A phenylalanine on a β-strand is the landmark of this site, with aromatic and aliphatic side chains of the binder gathered around it. The target is a DUF6916 domain-containing protein from Xanthomonadales, possibly just one domain of it, and the binder is an antibody Fv. None of these binders has been made or assayed, so every structure and binding effect is a prediction.

Target sequence: MNIAIHEISADTFANLGDGTIDIARADGSRLSLRLHGVSPLGAHGPRPVPPFSAILIAPDGTQLAQGVYALEHPTLGQLELFLVPIAPKDGQPAYEIVFN

Starting design: VH: EVQLVESGGGLVQPGGSLRLSCAASGFSYGFYLDSWVRQAPGKGLEWVASILEQFGYTDYADSVKGRFTISADTSKNTAYLQMNSLRAEDTAVYYCARLELDPQAITLWGQGTLVTVSS VL: DIQMTQSPSSLSASVGDRVTITCRASQDVYNYLAWYQQKPGKAPKLLIYSASTLQSGVPSRFSGSGSGTDFTLTISSLQPEDFATYYCQQSFYLRLTFGQGTKVEIK

Backbone model:
Amino acid sequence: MNIAIHEISADTFANLGDGTIDIARADGSRLSLRLHGVSPLGAHGPRPVPPFSAILIAPDGTQLAQGVYALEHPTLGQLELFLVPIAPKDGQPAYEIVFN
Amino acid sequence: EVQLVESGGGLVQPGGSLRLSCAASGFSYGFYLDSWVRQAPGKGLEWVASILEQFGYTDYADSVKGRFTISADTSKNTAYLQMNSLRAEDTAVYYCARLELDPQAITLWGQGTLVTVSS
Amino acid sequence: DIQMTQSPSSLSASVGDRVTITCRASQDVYNYLAWYQQKPGKAPKLLIYSASTLQSGVPSRFSGSGSGTDFTLTISSLQPEDFATYYCQQSFYLRLTFGQGTKVEIK
Repeated sequence: MNIAIHEISADTFANLGDGTIDIARADGSRLSLRLHGVSPLGAHGPRPVPPFSAILIAPDGTQLAQGVYALEHPTLGQLELFLVPIAPKDGQPAYEIVFN
Repeated sequence: EVQLVESGGGLVQPGGSLRLSCAASGFSYGFYLDSWVRQAPGKGLEWVASILEQFGYTDYADSVKGRFTISADTSKNTAYLQMNSLRAEDTAVYYCARLELDPQAITLWGQGTLVTVSS
Repeated sequence: DIQMTQSPSSLSASVGDRVTITCRASQDVYNYLAWYQQKPGKAPKLLIYSASTLQSGVPSRFSGSGSGTDFTLTISSLQPEDFATYYCQQSFYLRLTFGQGTKVEIK
């Protein structure tokens, strides 16, 4: 089941079980990203839930460009989300998903 | 072939507002960000803002954050740049641009619209 | 933000010359680098993406090379229509940044 983006809240991400999300690479390999945290973004956006961002940490040496990636999670199911690389967190490659 | 056409440029006093529009004549295949890139007279290219509306994503250059707002209406195939609290340094030709995620480059540019901020 | 530094700022060349323009990124952008050509009074036009891939319709005298932080645009035999300003641009990070441009003028 695909969850629509407008249904995803900060609590959705904060309550992930083991705090990981897997994505599929173009070569068929999988990459596990670890949830670093979620943060509020301003007061209001176009969605009915408050805007927020989720920060994900990737294994050392990860070099995903910005893009739409298929994410898979036992609780969330299968999603297409827009990942944006950001400055490393604690020396590790980091990515952001923004929900406005 | 897809074409981008800007409108809404003109002369405005400091502190004023303008709204730029970027109408596309067709659809690009795949995901893309509607973007604005500006060029001050005799200067280089400066990214201003981008939007990927389907995913609720926007971002802005630090020089315009808080004053400019990018939006898009995908049903009208049109992007907008609302520019408030304009300053003399905002004087530039404003291009709309389509940043395609494959090939991760700006593949389409509009003709540009001139914004002049002067007393 | 990633700073992109082009060299030289300008150059003069004759038709038939081999022209080389360099671009340096302040951080690793891997191969996510594009080159654009802009003629006076016109919008930029995409030449090269992914550091080395020619955009459809771009003459084969244009080539790009490099990865990481150091990139090169080469025009193997300059033609009259190639006198323009050239920009590099990183696209690994969404906050796009351009080099300051290199103006190629007729000698």

Numbering runs sequentially along each chain. Binder residues are marked VH or VL, and all others belong to the target.

At the start, that phenylalanine, Phe82, is contacted by VH Leu33, Leu52, Phe55, Tyr57 and Leu101. VH Phe55 also reaches Ile5, Val68, Glu80 and Leu81, while VH Tyr57 covers Val84 and Val98. VL lies mainly along the loop from Gln63 to Gln66 and against Val84 and Pro85.

## Round 1: VL position 93

With VL p.Tyr93Gln, predicted binding is reduced. The tyrosine, in CDR-L3, rests against Pro85, a common pairing of an aromatic face with a proline ring. The glutamine variant cannot be placed on the target with confidence. Losing the ring contact is a plausible cause, though no new contacts are available to check this.

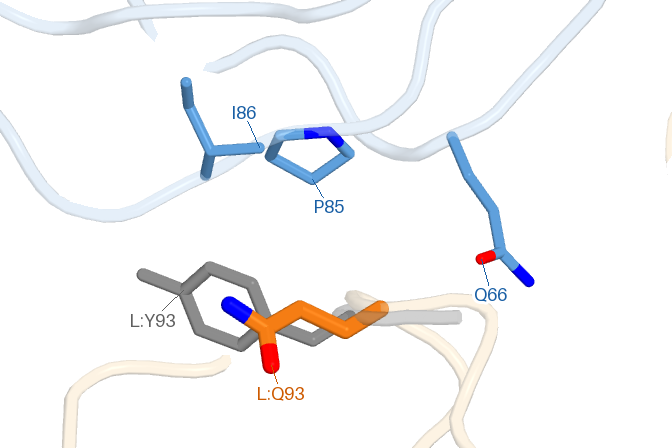
VL p.Tyr93Gln near Gln66, Pro85 and Ile86, with the old side chain in gray, the new one in orange and target residues in blue. These views use one predicted model apiece and draw its polar contacts as dashes; some don't hold up in repeat predictions, and the text doesn't count them.

## Round 2: Two tryptophans and a leucine

Predicted affinity decreases with VH p.Gln104Trp / VL p.Tyr32Leu / VL p.Phe92Trp. All three original residues meet Ala65: VH Gln104 grazes it and Gln66, VL Tyr32 leans on it, and VL Phe92 covers it along with Gln63, Leu64 and Pro85. Two tryptophans might crowd this loop, but the variant has no reliable pose and the mutations cannot be separated.

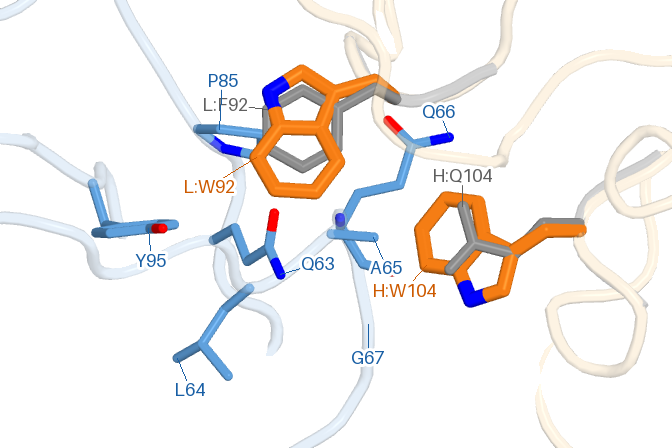
VL p.Phe92Trp and VH p.Gln104Trp, laid onto the earlier design's pose, beside Gln63 to Gly67, Pro85 and Tyr95.

## Round 3: VH positions 31 and 33, VL position 93

The combination VH p.Phe31Thr / VH p.Leu33Ile / VL p.Tyr93Asn gives weaker predicted binding. It removes the rings that lie on Val68 and Pro85, and swaps the leucine against Phe82 for its β-branched isomer. The modelled complex becomes uncertain. Reduced nonpolar coverage could explain this, without pointing to any one position.

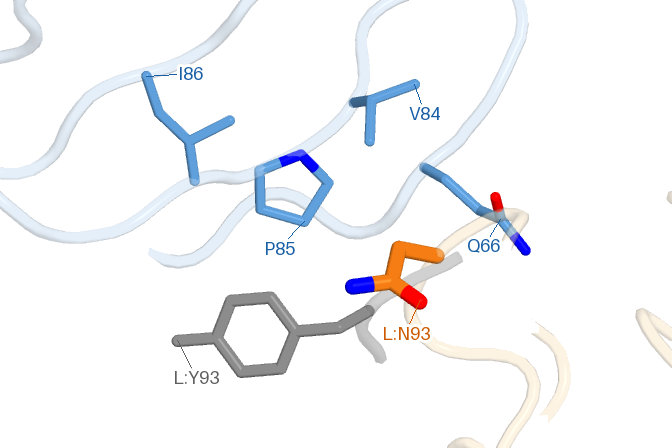
VL p.Tyr93Asn with Gln66, Val84, Pro85 and Ile86.

## Round 4: Serine at VL position 92

VL p.Phe92Ser reduces predicted binding. This CDR-L3 phenylalanine bridges two stretches of the target, touching Gln63, Leu64 and Ala65 in one and Pro85 in the other. Serine is probably too small to span them, and no dependable binding mode emerges for the variant.

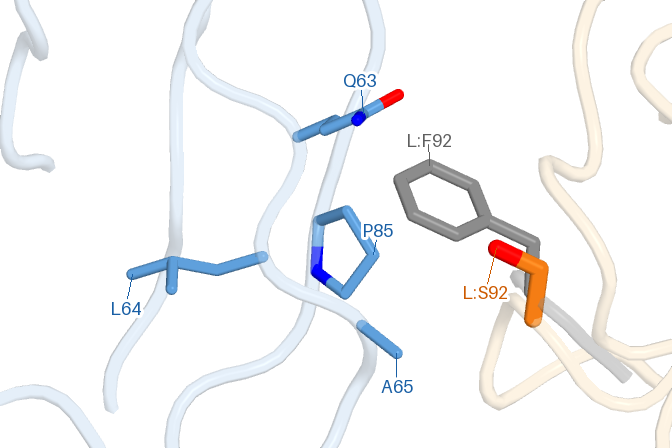
VL p.Phe92Ser, laid onto the earlier design's pose, with Gln63, Leu64, Ala65 and Pro85.

## Round 5: Asparagine at VL position 92

For VL p.Phe92Asn, predicted binding is also weaker, and the placement is again unresolved. Asparagine is larger than serine, but its polar amide is a poor substitute for a ring against Leu64, Ala65 and Pro85. The two single mutations together suggest that this position needs a broad nonpolar surface.

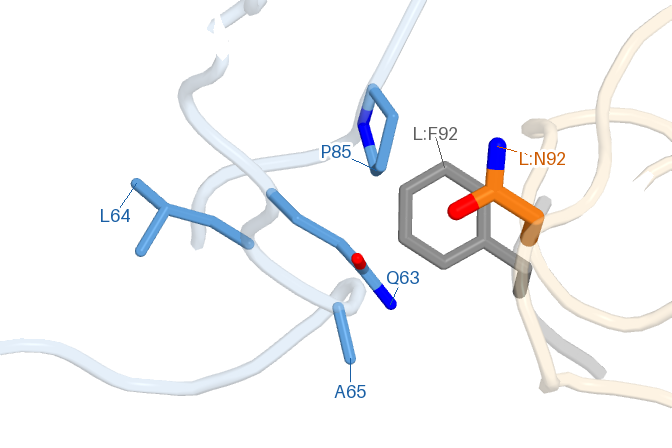
VL p.Phe92Asn facing Gln63, Leu64, Ala65 and Pro85.

## Round 6: VH position 101, VL positions 30 and 92

VH p.Leu101Thr / VL p.Tyr30Thr / VL p.Phe92Leu decreases predicted affinity. Each mutation shrinks a contacting side chain: VH Leu101 on Gly67 and Phe82, VL Tyr30 on Gln63, and the bridging VL Phe92. With three changes and no trustworthy pose, we cannot tell whether leucine alone would serve at VL position 92.

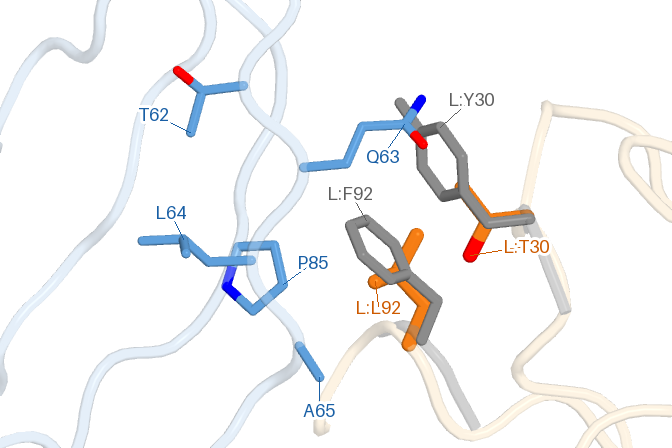
VL p.Phe92Leu and VL p.Tyr30Thr near Thr62 to Ala65 and Pro85.

## Round 7: VH positions 54, 57 and 101

Predicted binding is reduced by VH p.Gln54Phe / VH p.Tyr57Ser / VH p.Leu101Val. The new ring goes where the glutamine has no steady contact with the target. Meanwhile, two neighbours of Phe82 shrink, including the tyrosine that also covers Val84 and Val98. Uncovering this hydrophobic patch is a reasonable explanation, although the variant's position on the target is too uncertain to confirm it.

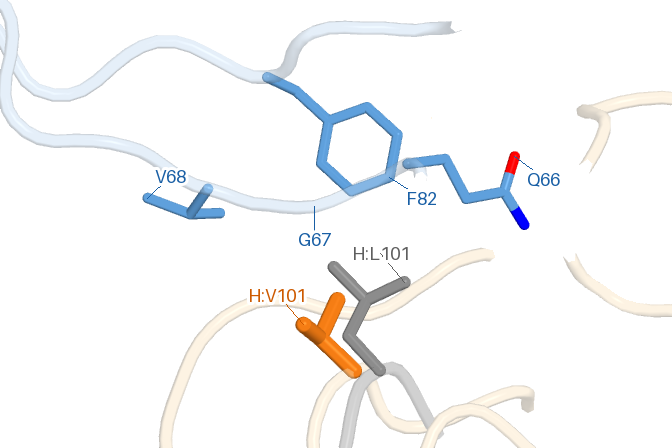
VH p.Leu101Val with Gln66, Gly67, Val68 and Phe82.

## Round 8: VH positions 31 and 101, VL position 30

VH p.Phe31Tyr / VH p.Leu101Ile / VL p.Tyr30Phe leaves predicted binding essentially unchanged. VH Tyr31 keeps the Val68 contact and adds both packing and a hydrogen bond with Glu80. VH Ile101 stays on Gly67 but loses Phe82, and VL Phe30 meets Gln63 as the tyrosine does. A gain and a loss may cancel here. The starting design remains the best design so far.

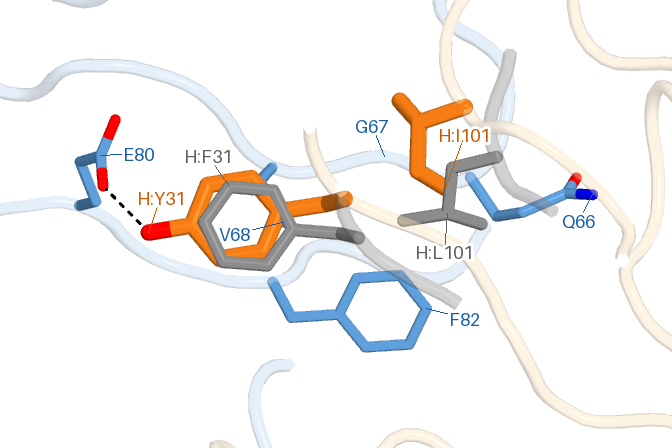
VH p.Leu101Ile and VH p.Phe31Tyr among Gln66, Gly67, Val68, Glu80 and Phe82.

## Round 9: VH position 58

With VH p.Thr58His, predicted affinity stays about level. The threonine only brushes Asn100, the last residue of the target sequence, whereas histidine lies against it and forms a hydrogen bond. A bond at a chain end may be worth little, since water competes for the same groups. The mutation is not kept.

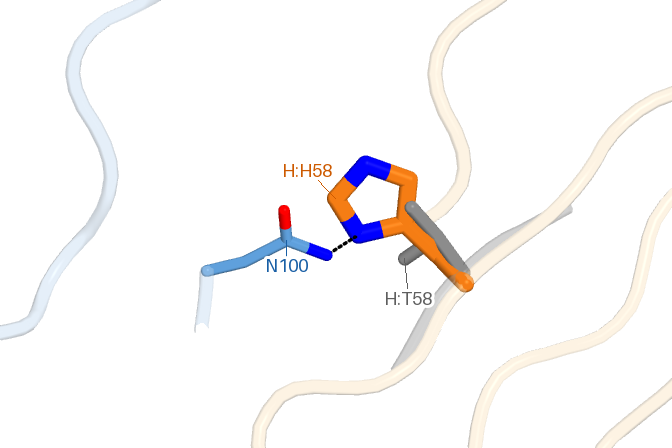
VH p.Thr58His beside Asn100.

## Round 10: Phenylalanine at VH position 101

VH p.Leu101Phe makes predicted binding much stronger. The CDR-H3 ring retains the leucine's contacts with Gly67 and Phe82 and extends to Gln66. Glycine has no side chain, so a flat ring can probably settle close to the backbone there while meeting Phe82.

The surroundings adjust too. VH Phe31 gains contact with Glu80, VH Gln104 settles against Ala65, and VL Tyr32 forms a hydrogen bond to the Gln63 backbone, while VH Leu33 leaves Phe82. This variant becomes the best design so far.

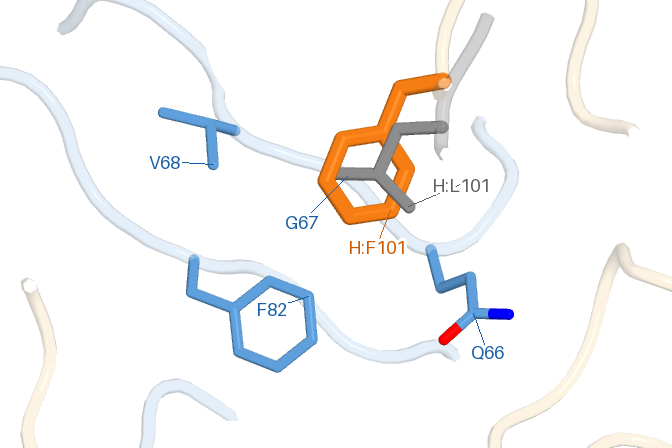
VH p.Leu101Phe with Gln66, Gly67, Val68 and Phe82.

## Round 11: Leucine at VL position 32

Predicted affinity decreases sharply with VL p.Tyr32Leu. Like the CDR-L1 tyrosine, leucine touches Ala65, but it has no hydroxyl and the hydrogen bond to the Gln63 backbone disappears. Nonpolar contact with Ala65 alone appears insufficient here.

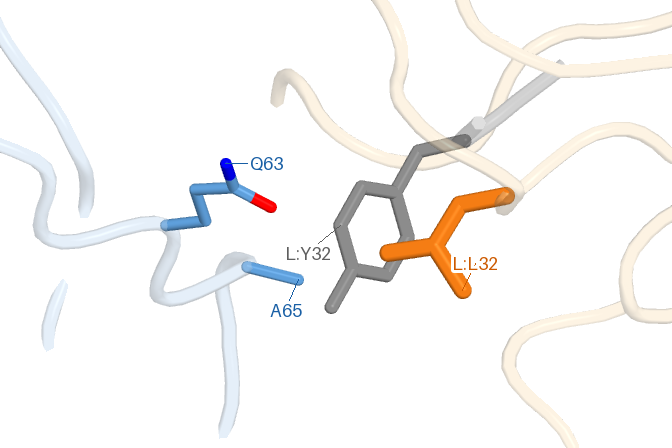
VL p.Tyr32Leu next to Gln63 and Ala65.

## Round 12: Arginine at VL position 32

VL p.Tyr32Arg gives reduced predicted binding, with a smaller loss than leucine. Arginine also keeps Ala65 and, despite its hydrogen-bond donors, makes no bond to Gln63. Both results suggest that tyrosine's rigid ring holds its hydroxyl in a useful place. The contacts do not explain why arginine fares better than leucine, and VL Tyr32 stays.

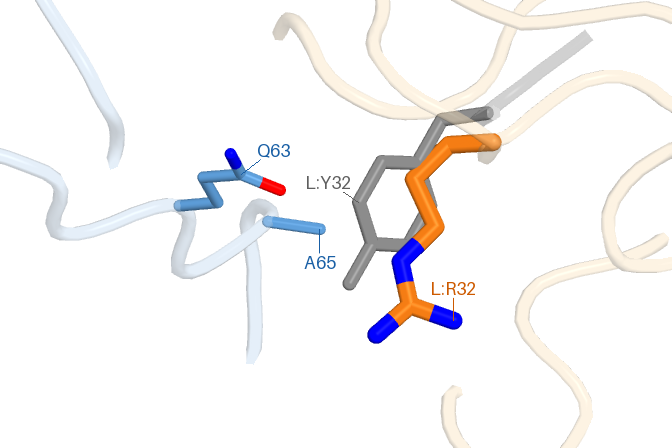
VL p.Tyr32Arg next to Gln63 and Ala65.

## Round 13: VL position 91

Predicted binding is about the same after VL p.Ser91Val. Serine and valine both just skim Ala65 and Gln66, so the added nonpolar bulk seems to find little to cover. The serine is retained.

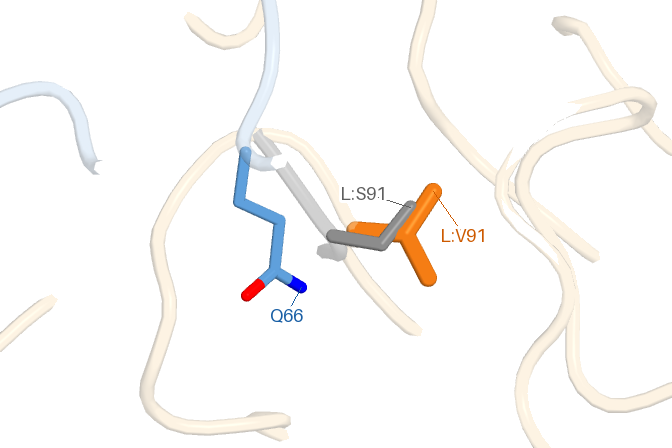
VL p.Ser91Val near Gln66.

## Round 14: VH positions 31 and 56, VL position 94

VH p.Phe31Tyr / VH p.Gly56Met / VL p.Leu94Val improves predicted binding. VH Tyr31 preserves the packing on Val68 and Glu80 and adds a hydrogen bond to Glu80, whose carboxylate suits a phenolic hydroxyl. VH Met56 keeps the glycine's backbone hydrogen bond to Asn100, and its long, flexible side chain reaches Pro46 and Arg47. VL Val94 holds the leucine's current contacts with Phe82 and Val84 and adds Gln66.

Each mutation gains something, but none is tested alone, so the credit belongs to the set. All three enter the best design so far.

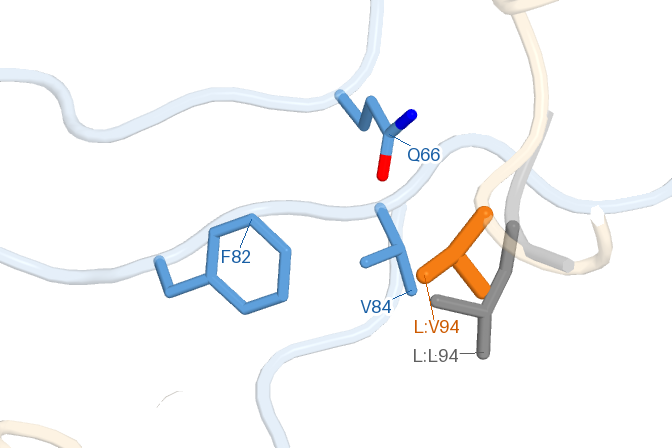
VL p.Leu94Val with Gln66, Phe82 and Val84.

## Round 15: VH position 99, VL positions 93 and 96

Under VH p.Leu99Lys / VL p.Tyr93Asp / VL p.Leu96Asn, predicted binding is little changed. VH Lys99 and VL Asn96 remain at the fringe of Gln66, like the leucines they replace. VL Asp93 gives up the Pro85 contact and bonds to Gln66 through its backbone. Elsewhere, VH Gln104 loses Ala65, VL Phe92 loses Gln63, and the VL Ser91 backbone loses a hydrogen bond to Gln66.

The contacts do not explain why these losses cost so little. Compared with round 1, the result suggests that the need for a ring at VL position 93 depends on the replacement or the surrounding design. The set is not carried forward.

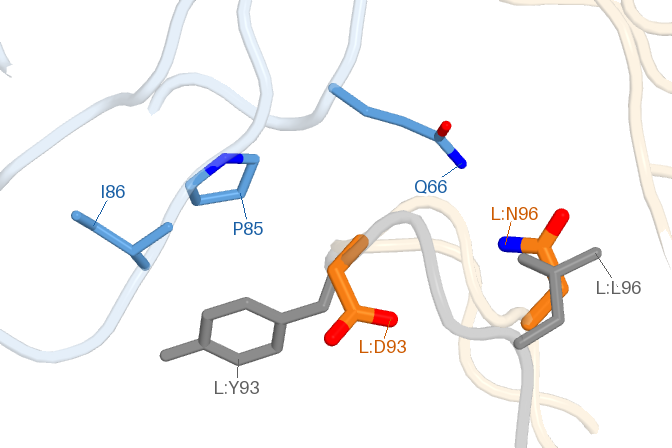
VL p.Tyr93Asp and VL p.Leu96Asn near Gln66, Pro85 and Ile86.

## Round 16: VH positions 55, 99 and 101

VH p.Phe55Trp / VH p.Leu99Arg / VH p.Phe101Thr results in far weaker predicted binding. VH Trp55 keeps all of the phenylalanine's partners and adds a hydrogen bond to the Glu80 backbone, and VH Arg99 makes fuller contact with Gln66. VH Thr101, however, has no steady hold on Gln66, Gly67 or Phe82. VH Tyr31 also loses its packing on Glu80, and VL Ser91 its backbone bond to Gln66.

Given round 10, removal of the ring at VH position 101 is the likeliest cause, though this variant does not isolate it.

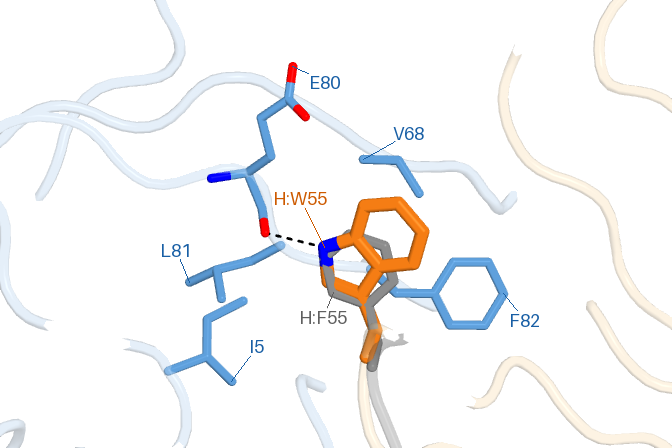
VH p.Phe55Trp among Ile5, Val68, Glu80, Leu81 and Phe82.

## Round 17: VH position 52

Predicted affinity increases with VH p.Leu52Val. The shorter CDR-H2 side chain still touches Phe82, while VH Phe101 gains Val68 and VH Phe55 loses Ile5. Valine may leave the neighbouring rings more room to settle around Phe82. This variant is now the best design so far.

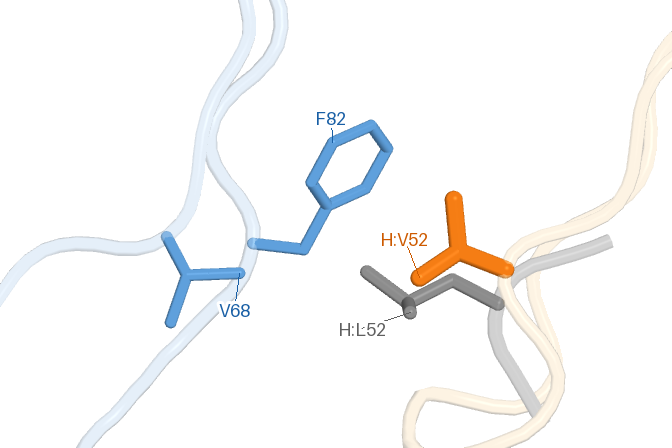
VH p.Leu52Val with Val68 and Phe82.

## Round 18: VH position 103

VH p.Pro103Ile makes no appreciable difference to predicted binding. Neither residue has a steady contact with the target. Nearby, VH Gln104 gains a hydrogen bond to Gln66 and the VL Tyr93 backbone loses one, possibly an even exchange. The proline stays.

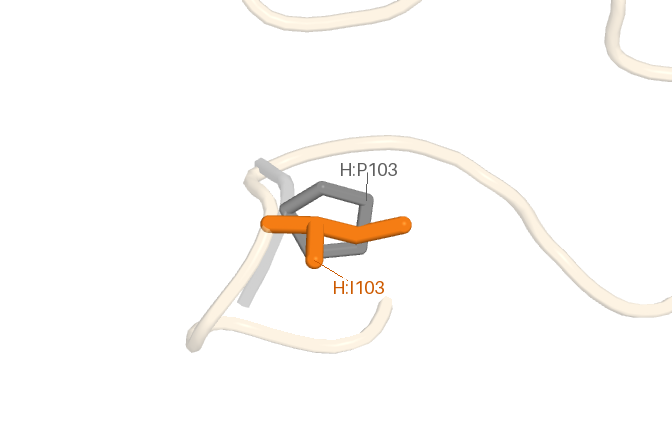
VH p.Pro103Ile, with no target residue close enough to be drawn.

## The final design

The best design overall is that of round 17, carrying VH p.Phe31Tyr / VH p.Leu52Val / VH p.Gly56Met / VH p.Leu101Phe / VL p.Leu94Val. Its predicted binding is much stronger than that of the starting design, and its interface is modelled with confidence.

Final sequence: VH: EVQLVESGGGLVQPGGSLRLSCAASGFSYGYYLDSWVRQAPGKGLEWVASIVEQFMYTDYADSVKGRFTISADTSKNTAYLQMNSLRAEDTAVYYCARLEFDPQAITLWGQGTLVTVSS VL: DIQMTQSPSSLSASVGDRVTITCRASQDVYNYLAWYQQKPGKAPKLLIYSASTLQSGVPSRFSGSGSGTDFTLTISSLQPEDFATYYCQQSFYVRLTFGQGTKVEIK

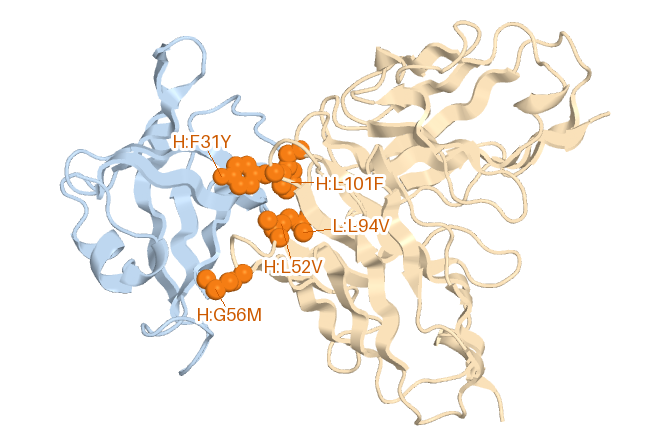
The whole final complex, with the target in pale blue, the binder in pale orange and the side chains that differ from the start as orange spheres.

## What this target wants from a binder

The predictions favor a close-fitting hydrophobic cluster around Phe82. The clearest preference is for phenylalanine at VH position 101, lying over Gln66, Gly67, Val68 and Phe82, with a compact valine at VH position 52. VH Phe55 and VH Tyr57 complete the cluster, though neither is varied alone. VH Tyr31 at Glu80, VH Met56 at Pro46 and Arg47, and VL Val94 at Gln66, Phe82 and Val84 are favored as a group.

Along the Gln63 to Gln66 loop, the predictions favor VL Tyr32, with its hydrogen bond to the target backbone, and VL Phe92, with its ring reaching across to Pro85. The backbones of VL Ser91, Phe92 and Tyr93 supply hydrogen bonds to Gln66. The preference for tyrosine at VL position 93 appears to depend on context.

They argue against small polar residues at VL position 92, leucine or arginine at VL position 32, and probably small side chains at VH position 101. The substitutions tried at VH positions 58 and 103 and VL position 91 bring no predicted gain, even where they add a hydrogen bond.